# Mutating a helical minibinder against a phosphoglycerate mutase

The starting design was an 89-residue minibinder that laid two helices against its target, a phosphoglycerate mutase from the unclassified Parcubacteria group. All structures here were computer models of the pair, and all binding outcomes were predictions from those models, not measurements.

Target sequence: MSNIYIVRHGQVENPENIIYGSLPFPLSKKGKEAARKAGEYLKNKNIGFIISSPIKRTMETAQIINQEISGGALEIKADERLREIEWGKIFQGEKEKDLEKKYPKEWEEYKKHPSKFQFGENLNDLVQRMSAVLKSAIKDYPDKNILLVSHRAPISCLVLNLQNKDLDCMHGVEGENGSIWELEYSDGQFKVNGYWQS

Starting binder sequence: GREERRRALQAELAALAQRIHEIDLQLEEVVYGMLADSEAIKERGEGPTDEDRARAAGHKARAHELLDQQKAPEARALEVKDLLDKLSQ

Backbone model:
């Protein structure tokens, strides 16, 4: 039996509130503190390995957590499959408050039917790549507790898939910056055990 | 054989990672420019001017250009990682 903890990166420095996608915004002071608090929570969870999205904010979050739980001693492995969803050009770099005015049809579809929205990848492929990381982690690090560090949309879609829920529900899934979903792997299956936020 | 294929894929993944990293460094310059502009506007306290909006548009255009350059290497890196996982089965 292995436990898997999945952390959403800390808040980024984004005073203009733009849709940042893969852009390498650094963690804000609040984001760094959230990562430290996540590390405090994880300290007694016997984390043996860390896998992170390679994006700056997730790597910074992973590094802060690693410092807190092990003094920086654990290996952090970058895995492209943990990256944020590809937003497509019309949303990326836009201020969130401007999207409804500039792109009213796209905004409506994104809000109500994200599974139909024209992201740069479809949500099922997102679930597939996230699921592949889970399977690889269990295979490569048997009997270890594993920390994954990723982004809101990939985590939300993975959780919905594990709960057999519609991907159109992605906006309703818990996912504060620095929050943690807890999974258990036993008897060949993953299940959602809990959610933590500071 | 299988081991030769694994080594070739690992070498390809390393090269892709290096190219993605080089583009990420340029994206960092763009992001830091965005943050510097935002701070300057805040310090003046009068909201953005037309010049500020032009610079923001320039940052957005440059970021899109760099992200476009990253798409093919990122897509291939995901594919290579999946192929490597299948070889480990």
């Amino acid at each position: 039996m292995s436990n898997i903890y999945i952390v959403r990166h800390g808040q980024v420095e984004n005073p203009e509130n733009i849709i940042y996608g893969s852009l390498p915004f650094p963690l804000s002071k609040k984001g760094k503190e959230a990562a430290r608090k996540a590390g405090e929570y994880l300290k007694n969870k016997n984390i043996g390995f860390i896998i992170s999205s390679p994006i700056k904010r997730t790597m910074e979050t992973a590094q802060i957590i690693n410092q807190e739980i092990s003094g920086g001693a654990l290996e952090i492995k970058a895995d492209e499959r943990l990256r944020e969803i590809e937003w497509g050009k019309i949303f990326q770099g836009e201020k969130e408050k401007d999207l409804e005015k500039k792109y009213p049809k796209e905004w409506e579809e994104y809000k109500k039917h994200p599974s139909k929205f024209q992201f740069g990848e479809n949500l099922n492929d997102l679930v597939q790549r996230m699921s592949a990381v889970l399977k690889s982690a269990i295979k490569d690090y048997p009997d270890k507790n594993i920390l994954l560090v990723s982004h809101r949309a990939p985590i939300s879609c993975l959780v919905l898939n594990l709960q057999n829920k519609d991907l159109d529900c992605m906006h309703g899934v818990e996912g504060e910056n620095g929050s943690i979903w807890e999974l258990e792997y036993s008897d060949g299956q993953f299940k959602v055990n809990g959610y933590w936020q500071s | 054989g299988r081991e030769e294929r694994r080594r070739a894929l690992q070498a390809e993944l390393a090269a892709l990672a290096q190219r993605i990293h080089e583009i990420d460094l340029q994206l960092e310059e763009v992001v830091y420019g965005m943050l510097a502009d935002s701070e300057a506007i805040k310090e003046r306290g009068e909201g953005p001017t037309d010049e500020d909006r032009a610079r923001a548009a320039g940052h957005k255009a440059r970021a899109h250009e760099l992200l476009d350059q990253q798409k093919a290497p990122e897509a291939r890196a995901l594919e290579v990682k999946d192929l490597l996982d299948k070889l480990s089965q």

On helix 1, the binder's Leu27, Val31, Tyr32 and Leu35 covered a target loop containing Pro24, Phe25 and Pro26. Helix 2 made more polar contacts, including salt bridges from its Lys60, Asp68, Glu74 and Asp85 to the target's Glu94, Lys89, Arg83 and Arg81, respectively. Each mutant was compared with the parent sequence, meaning the best design up to that point.

## 1. Mutant I41R

With I41R, the target was predicted to be held more tightly. Ile41, on helix 1, had no stable contact with the target. Arginine formed a salt bridge to the target's Glu16, although it also approached the positive Lys95. A polar side chain probably suited these charged surroundings better than isoleucine, but the bridge's own contribution was uncertain. I41R entered the parent sequence.

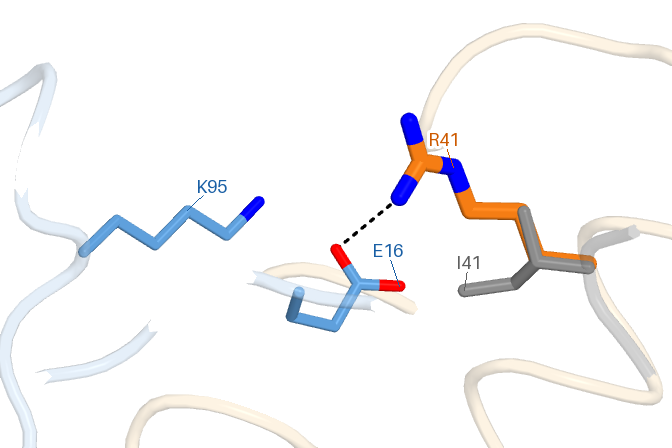
I41R near the target's Glu16 and Lys95, with the old side chain gray, the new one orange and target residues blue. In every panel, a dashed line is a polar contact in that particular model; the text goes by what most predictions agree on, which may be fewer bonds.

## 2. Mutant S88K

With S88K, the binder was expected to bind about as tightly as before. Ser88, at the end of helix 2, hydrogen-bonded through its backbone to the target's Lys139. Lysine preserved that bond and paired with the target's Asp140, but came near its Lys77. Attraction and repulsion may have canceled, and serine stayed.

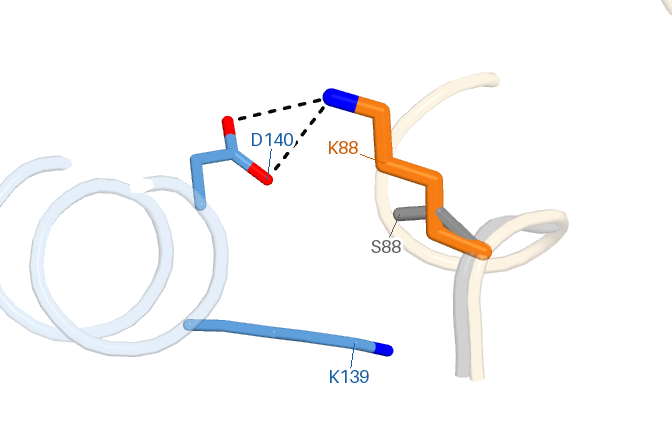
S88K with the target's Lys139 and Asp140.

## 3. Mutant L27W

The sequence containing L27W was predicted to bind far more loosely. Leu27, on helix 1, had rested against the target's Pro24. With tryptophan, the binder could not be placed reliably, so no new contacts could be read. The large ring may have been hard to accommodate against this loop. The mutation was discarded.

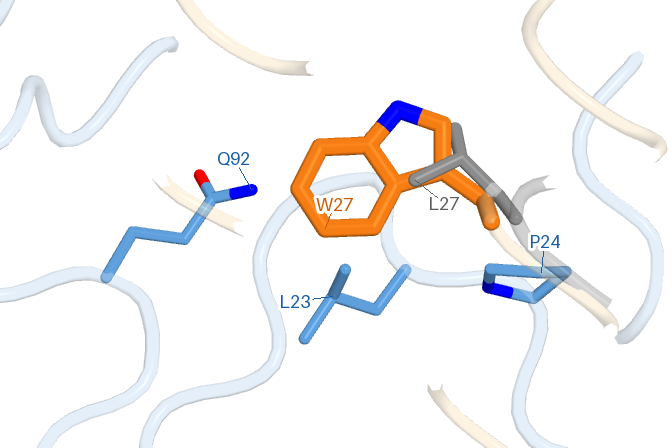
L27W with the target's Leu23, Pro24 and Gln92.

## 4. Mutant E74R

For E74R, computed affinity increased relative to the parent sequence. Glu74, on helix 2, had formed a salt bridge with the target's Arg83 while lying close to its negative Glu86. Arginine reversed this arrangement, pairing with Glu86 beside the positive Arg83, and added a hydrogen bond to the target's Ser22.

Elsewhere, the binder's Asp24 took over the bridge to Arg83, while its Leu78 lost contact with the target's Arg129. The gain plausibly arose because both Arg83 and Glu86 now had oppositely charged partners. E74R was carried forward.

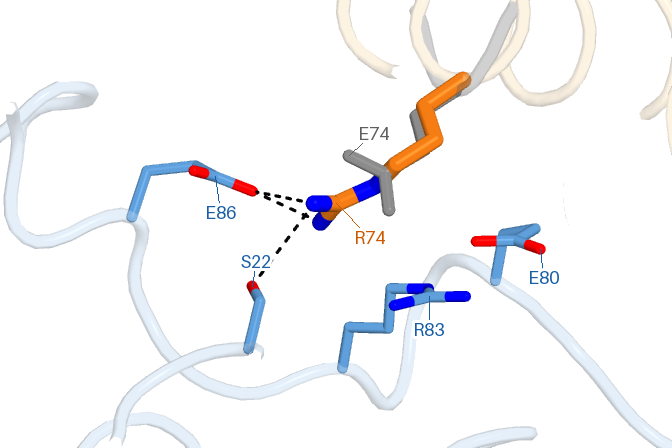
E74R among the target's Ser22, Glu80, Arg83 and Glu86.

## 5. Mutant L27W

Built this time on the parent sequence carrying Arg74, L27W was predicted to be the weaker binder. Tryptophan spread over the target's Ser22, Leu23 and Pro24, where leucine had met only Pro24. The binder's His64 gained a hydrogen bond to the target's Lys89 backbone, but its Leu67 left Gln92 and its Arg74 lost the bond to Ser22. The ring's bulk apparently disturbed neighboring contacts, and leucine was retained.

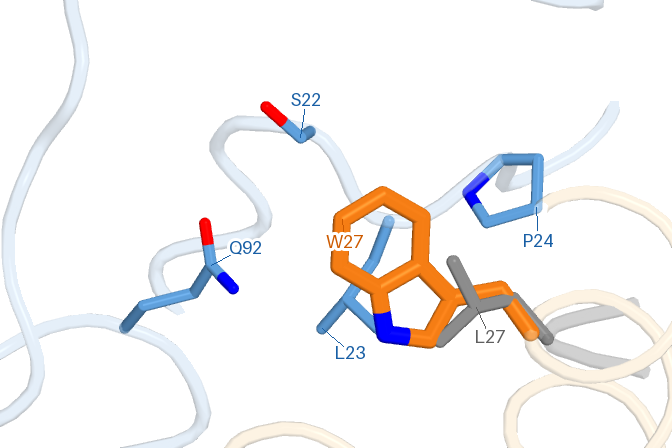
L27W with the target's Ser22, Leu23, Pro24 and Gln92.

## 6. Mutant S38V

In the models, engagement with the target remained about steady after S38V. Ser38, on helix 1, had touched the target's Glu16 and hydrogen-bonded to it. Valine, lacking a hydroxyl, gave up the bond but lay against both Pro15 and Glu16. Added packing may have offset the lost polar contact. The parent sequence was unchanged.

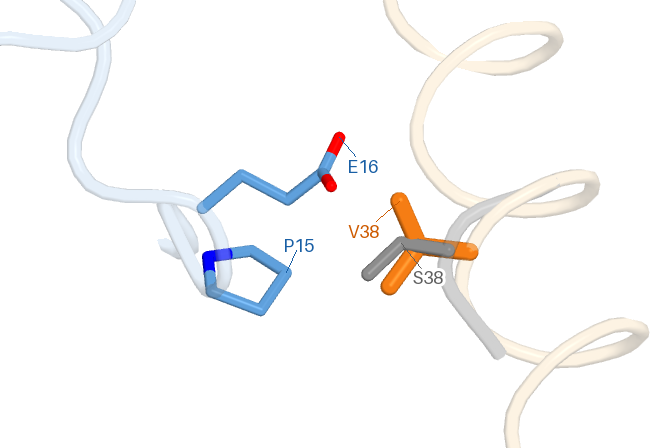
S38V beside the target's Pro15 and Glu16.

## 7. Mutant A63H

Adopting A63H was predicted to leave the target held about equally tightly. Ala63, on helix 2, only grazed the target's Leu23. Histidine reached both Leu23 and Gln92 and hydrogen-bonded to the latter, which the binder's His64 now also leaned against. These additions did not explain the flat result, and alanine was kept.

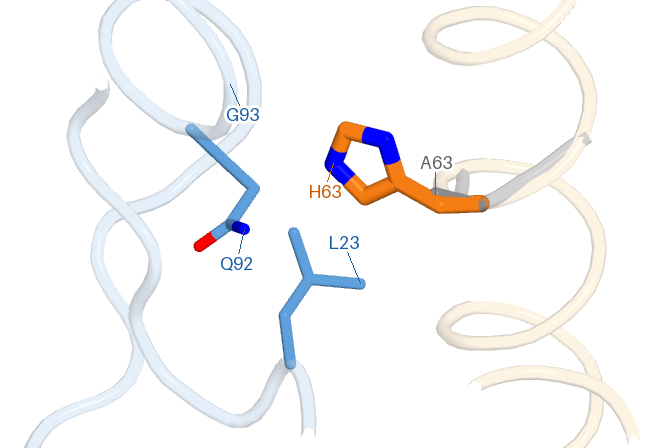
A63H near the target's Leu23, Gln92 and Gly93.

## 8. Mutant Y32E

With Y32E, the binder was expected to hold on roughly as well as the parent sequence. Tyr32, on helix 1, had lain against the target's Pro26, whereas glutamate found no lasting partner. Aromatic rings often pack well with proline, but this pairing seemed to contribute little. The mutation was not adopted.

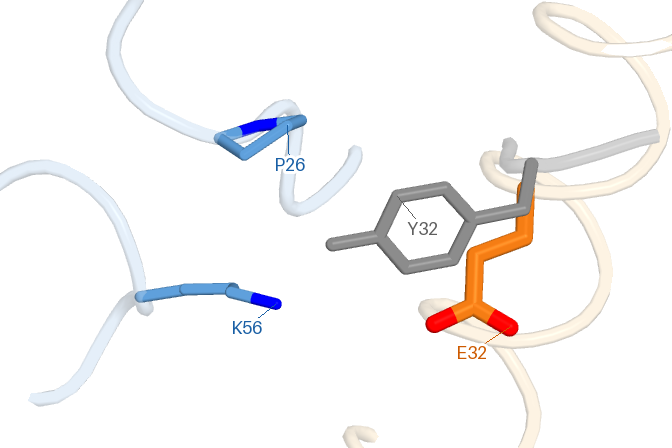
Y32E with the target's Pro26 and Lys56.

## 9. Mutant L27F

The sequence containing L27F bound far more loosely in the predictions. Phenylalanine extended the contact from the target's Pro24 to Leu23. The binder's Lys60 also met the target's Gly93, and its His64 hydrogen-bonded to the Lys89 backbone. These added contacts did not account for the decline. Taken with tryptophan, the result suggested that a rigid aromatic ring fitted poorly here, and Leu27 stayed.

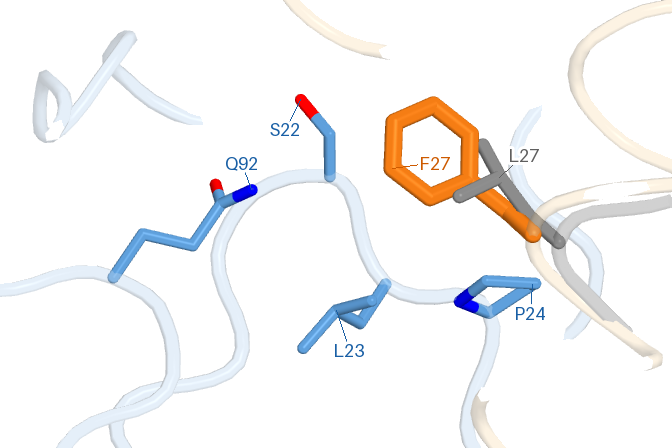
L27F with the target's Ser22, Leu23, Pro24 and Gln92.

## 10. Mutant Y32L

For Y32L, computed affinity roughly matched that of the parent sequence. Leucine, like glutamate, failed to maintain tyrosine's contact with the target's Pro26. Since both a charged and a hydrophobic replacement were tolerated, position 32 probably carried little of the interface. Tyrosine remained.

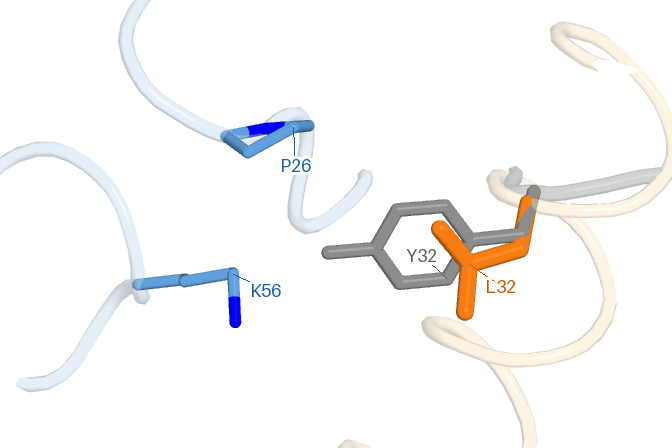
Y32L with the target's Pro26 and Lys56.

## 11. Mutant Q89W

The Q89W mutant was predicted to be neither clearly stronger nor weaker than the parent sequence. Gln89, in the loop ending the binder, merely brushed the target's Lys139, and tryptophan did no more. A large hydrophobic side chain presumably offered little without a surface to bury against. It was not kept.

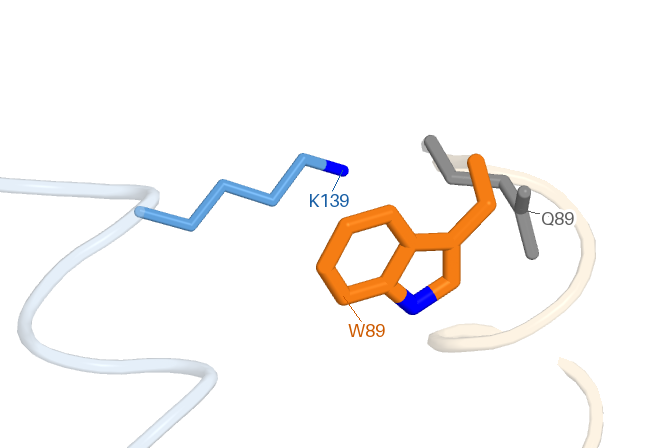
Q89W near the target's Lys139.

## 12. Mutant A77S

Modeled engagement with the target held about steady with A77S. Ala77, on helix 2, made only marginal contact with the target's Glu80, as did serine. A hydroxyl can donate a hydrogen bond to a carboxylate, but none appeared, perhaps because the side chain was too short. Alanine was retained.

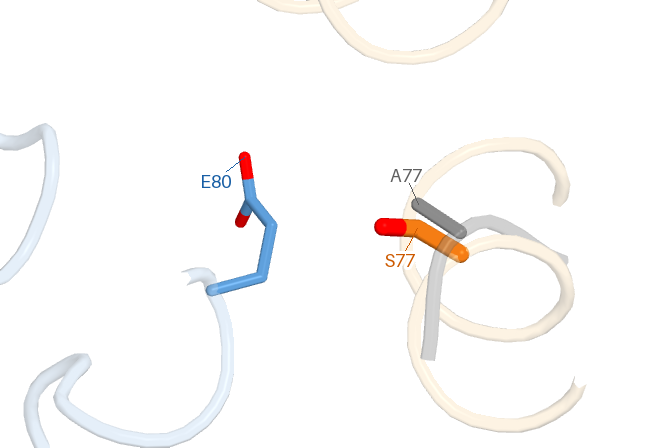
A77S near the target's Glu80.

## 13. Mutant V31M

With V31M, the target was predicted to be held more weakly. Val31, on helix 1, sat against the target's Leu23, Pro24 and Phe25. Methionine touched the same residues, while the binder's Lys60 stopped packing against the target's Glu94. Compact valine probably fitted this surface well already, leaving a longer side chain little to gain. The mutation was dropped.

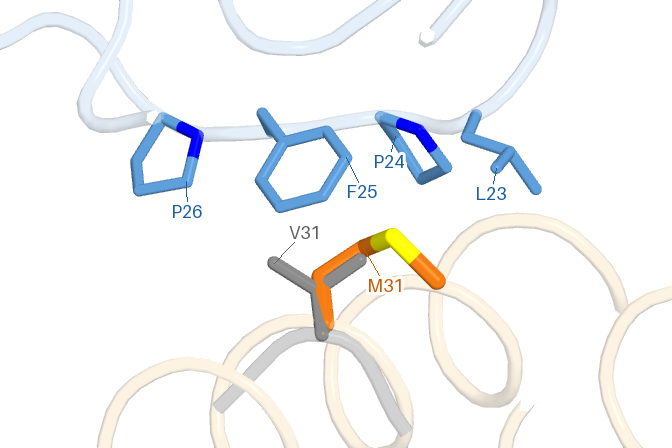
V31M against the target's Leu23, Pro24, Phe25 and Pro26.

## 14. Mutant K81Y

With K81Y, the binder was expected to bind more tightly. The binder's Lys81, on helix 2, had pressed against the target's Arg81, bringing positive charges together. Tyrosine kept that contact without the charge and also reached the target's Asp79. The binder's Ile20 met the target's Glu80, while its Leu78 left Glu80 and regained Arg129.

Relief of repulsion and the ring's broader packing surface may both have helped, although this mutant could not separate them. K81Y joined the parent sequence.

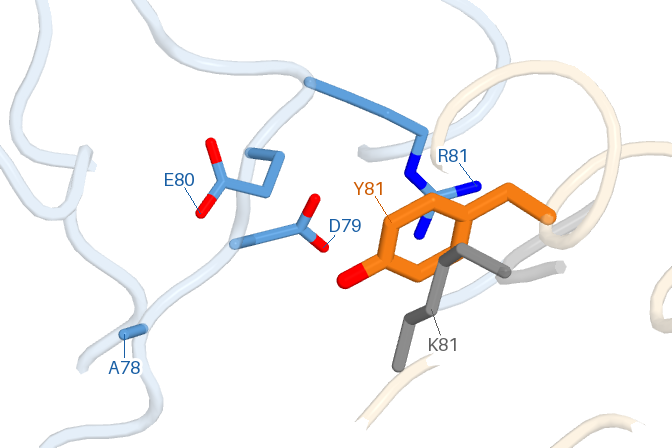
K81Y with the target's Ala78, Asp79, Glu80 and Arg81.

## 15. Mutant V31Y

The sequence containing V31Y was predicted to bind more loosely. Valine had contacted the target's Pro24 and Phe25, whereas tyrosine lay over Phe25 and Pro26 and hydrogen-bonded to the Glu13 backbone. The binder's Leu35 lost its hold on Glu13 and Pro26, as though crowded out. As with methionine, extra size seemed to spoil a good fit, so valine stayed.

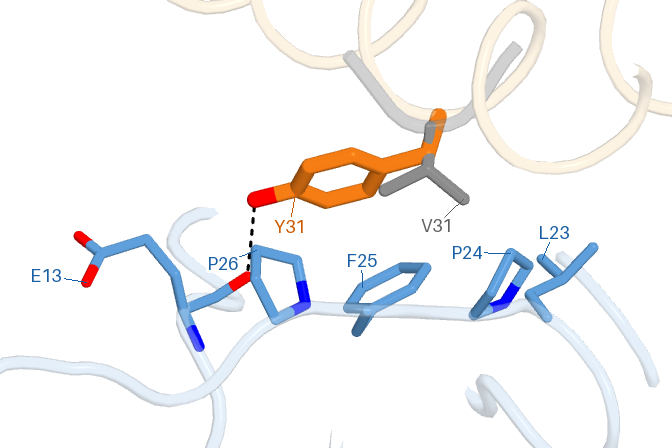
V31Y with the target's Glu13, Leu23, Pro24, Phe25 and Pro26.

## 16. Mutant L35M

For L35M, computed affinity stayed near that of the parent sequence. Leu35, on helix 1, nestled among the target's Glu13, Pro15, Phe25 and Pro26. Methionine preserved all these contacts, and the binder's Ser38 additionally touched Pro15. This site appeared to accept either of these similarly sized hydrophobic residues. Leucine was kept.

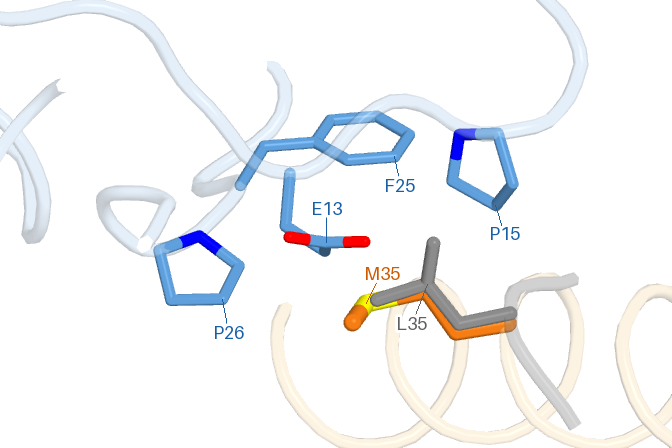
L35M among the target's Glu13, Pro15, Phe25 and Pro26.

## 17. Mutant R41H

The R41H mutant was predicted to be about as strong a binder as the parent sequence. Histidine lost arginine's salt bridge to the target's Glu16 and made no persistent contact of its own. The bridge therefore seemed dispensable, and the earlier gain may have owed more to replacing isoleucine with a polar residue. Arg41 remained.

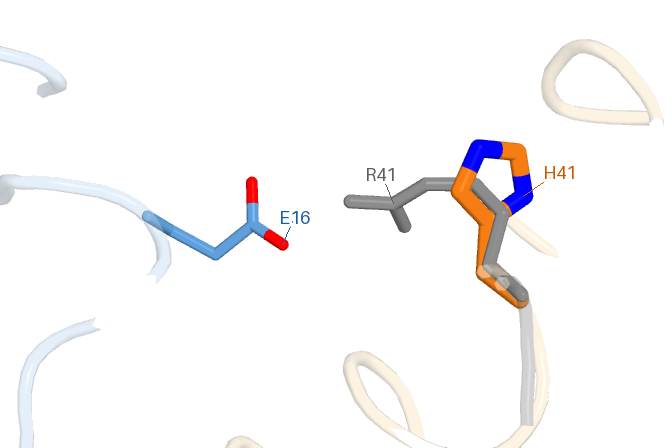
R41H near the target's Glu16.

## 18. Mutant A17I

After A17I, engagement with the target was expected to remain much the same. At this helix 1 position, alanine and isoleucine both scarcely reached the target's Glu80. The binder's Tyr81 gained contact with Glu80, while its Glu28 lost packing against the target's Lys56. Position 17 was probably too peripheral for the added bulk to matter, and alanine stayed.

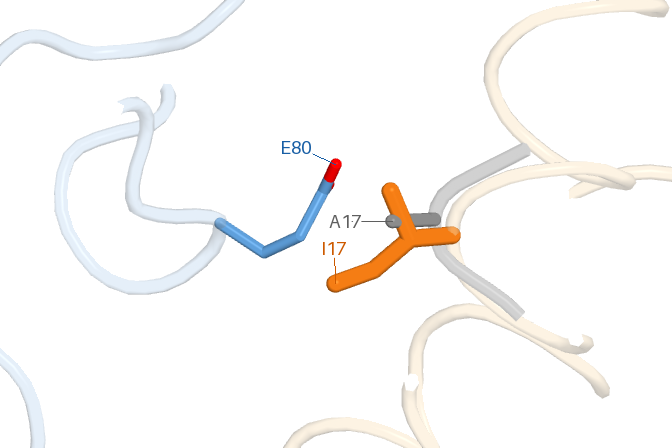
A17I near the target's Glu80.

## The resulting design

The best design carried I41R, E74R and K81Y. It was predicted to bind far better than the starting design, with a confidently modeled interface.

Final binder sequence: GREERRRALQAELAALAQRIHEIDLQLEEVVYGMLADSEARKERGEGPTDEDRARAAGHKARAHELLDQQKAPRARALEVYDLLDKLSQ

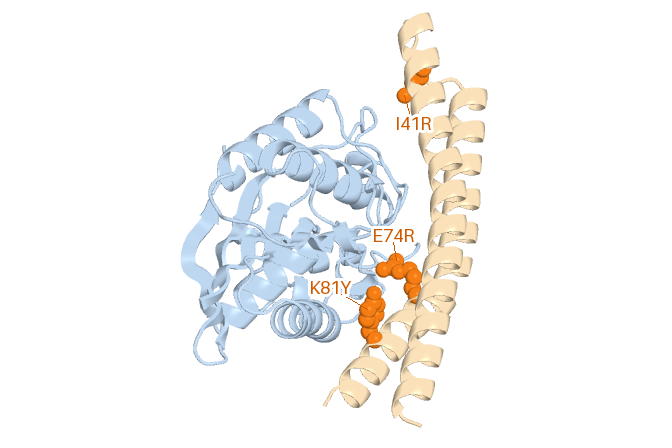
The whole final complex, with the target pale blue, the binder pale orange and side chains differing from the start as orange spheres.

## What the predictions favored

The target's loop from Leu23 to Pro26 favored modestly sized hydrophobic side chains on helix 1. Leu27 and Val31 were the most sensitive binder positions tested, while position 35 accepted leucine or methionine. The substitutions to avoid were aromatic rings at 27 and methionine or tyrosine at 31, even when they offered new contacts.

Around that patch, the predictions favored side chains suited to the local charges. Arg74 paired with the target's Glu86 and Ser22 while the binder's Asp24 served Arg83. Beside the target's Arg81, neutral tyrosine was preferred to lysine at binder position 81. Position 41 favored arginine over isoleucine, with histidine doing about as well as arginine. The binder's Lys60, Asp68 and Asp85 kept their salt bridges to the target's Glu94, Lys89 and Arg81, although their importance was never tested by mutation.

The mutations tried at binder positions 17, 32, 38, 63, 77, 88 and 89 made little predicted difference. Overall, the models favored a snug aliphatic center with well-matched polar surroundings, avoiding extra bulk against the proline-containing loop and like charges left without a compensating partner.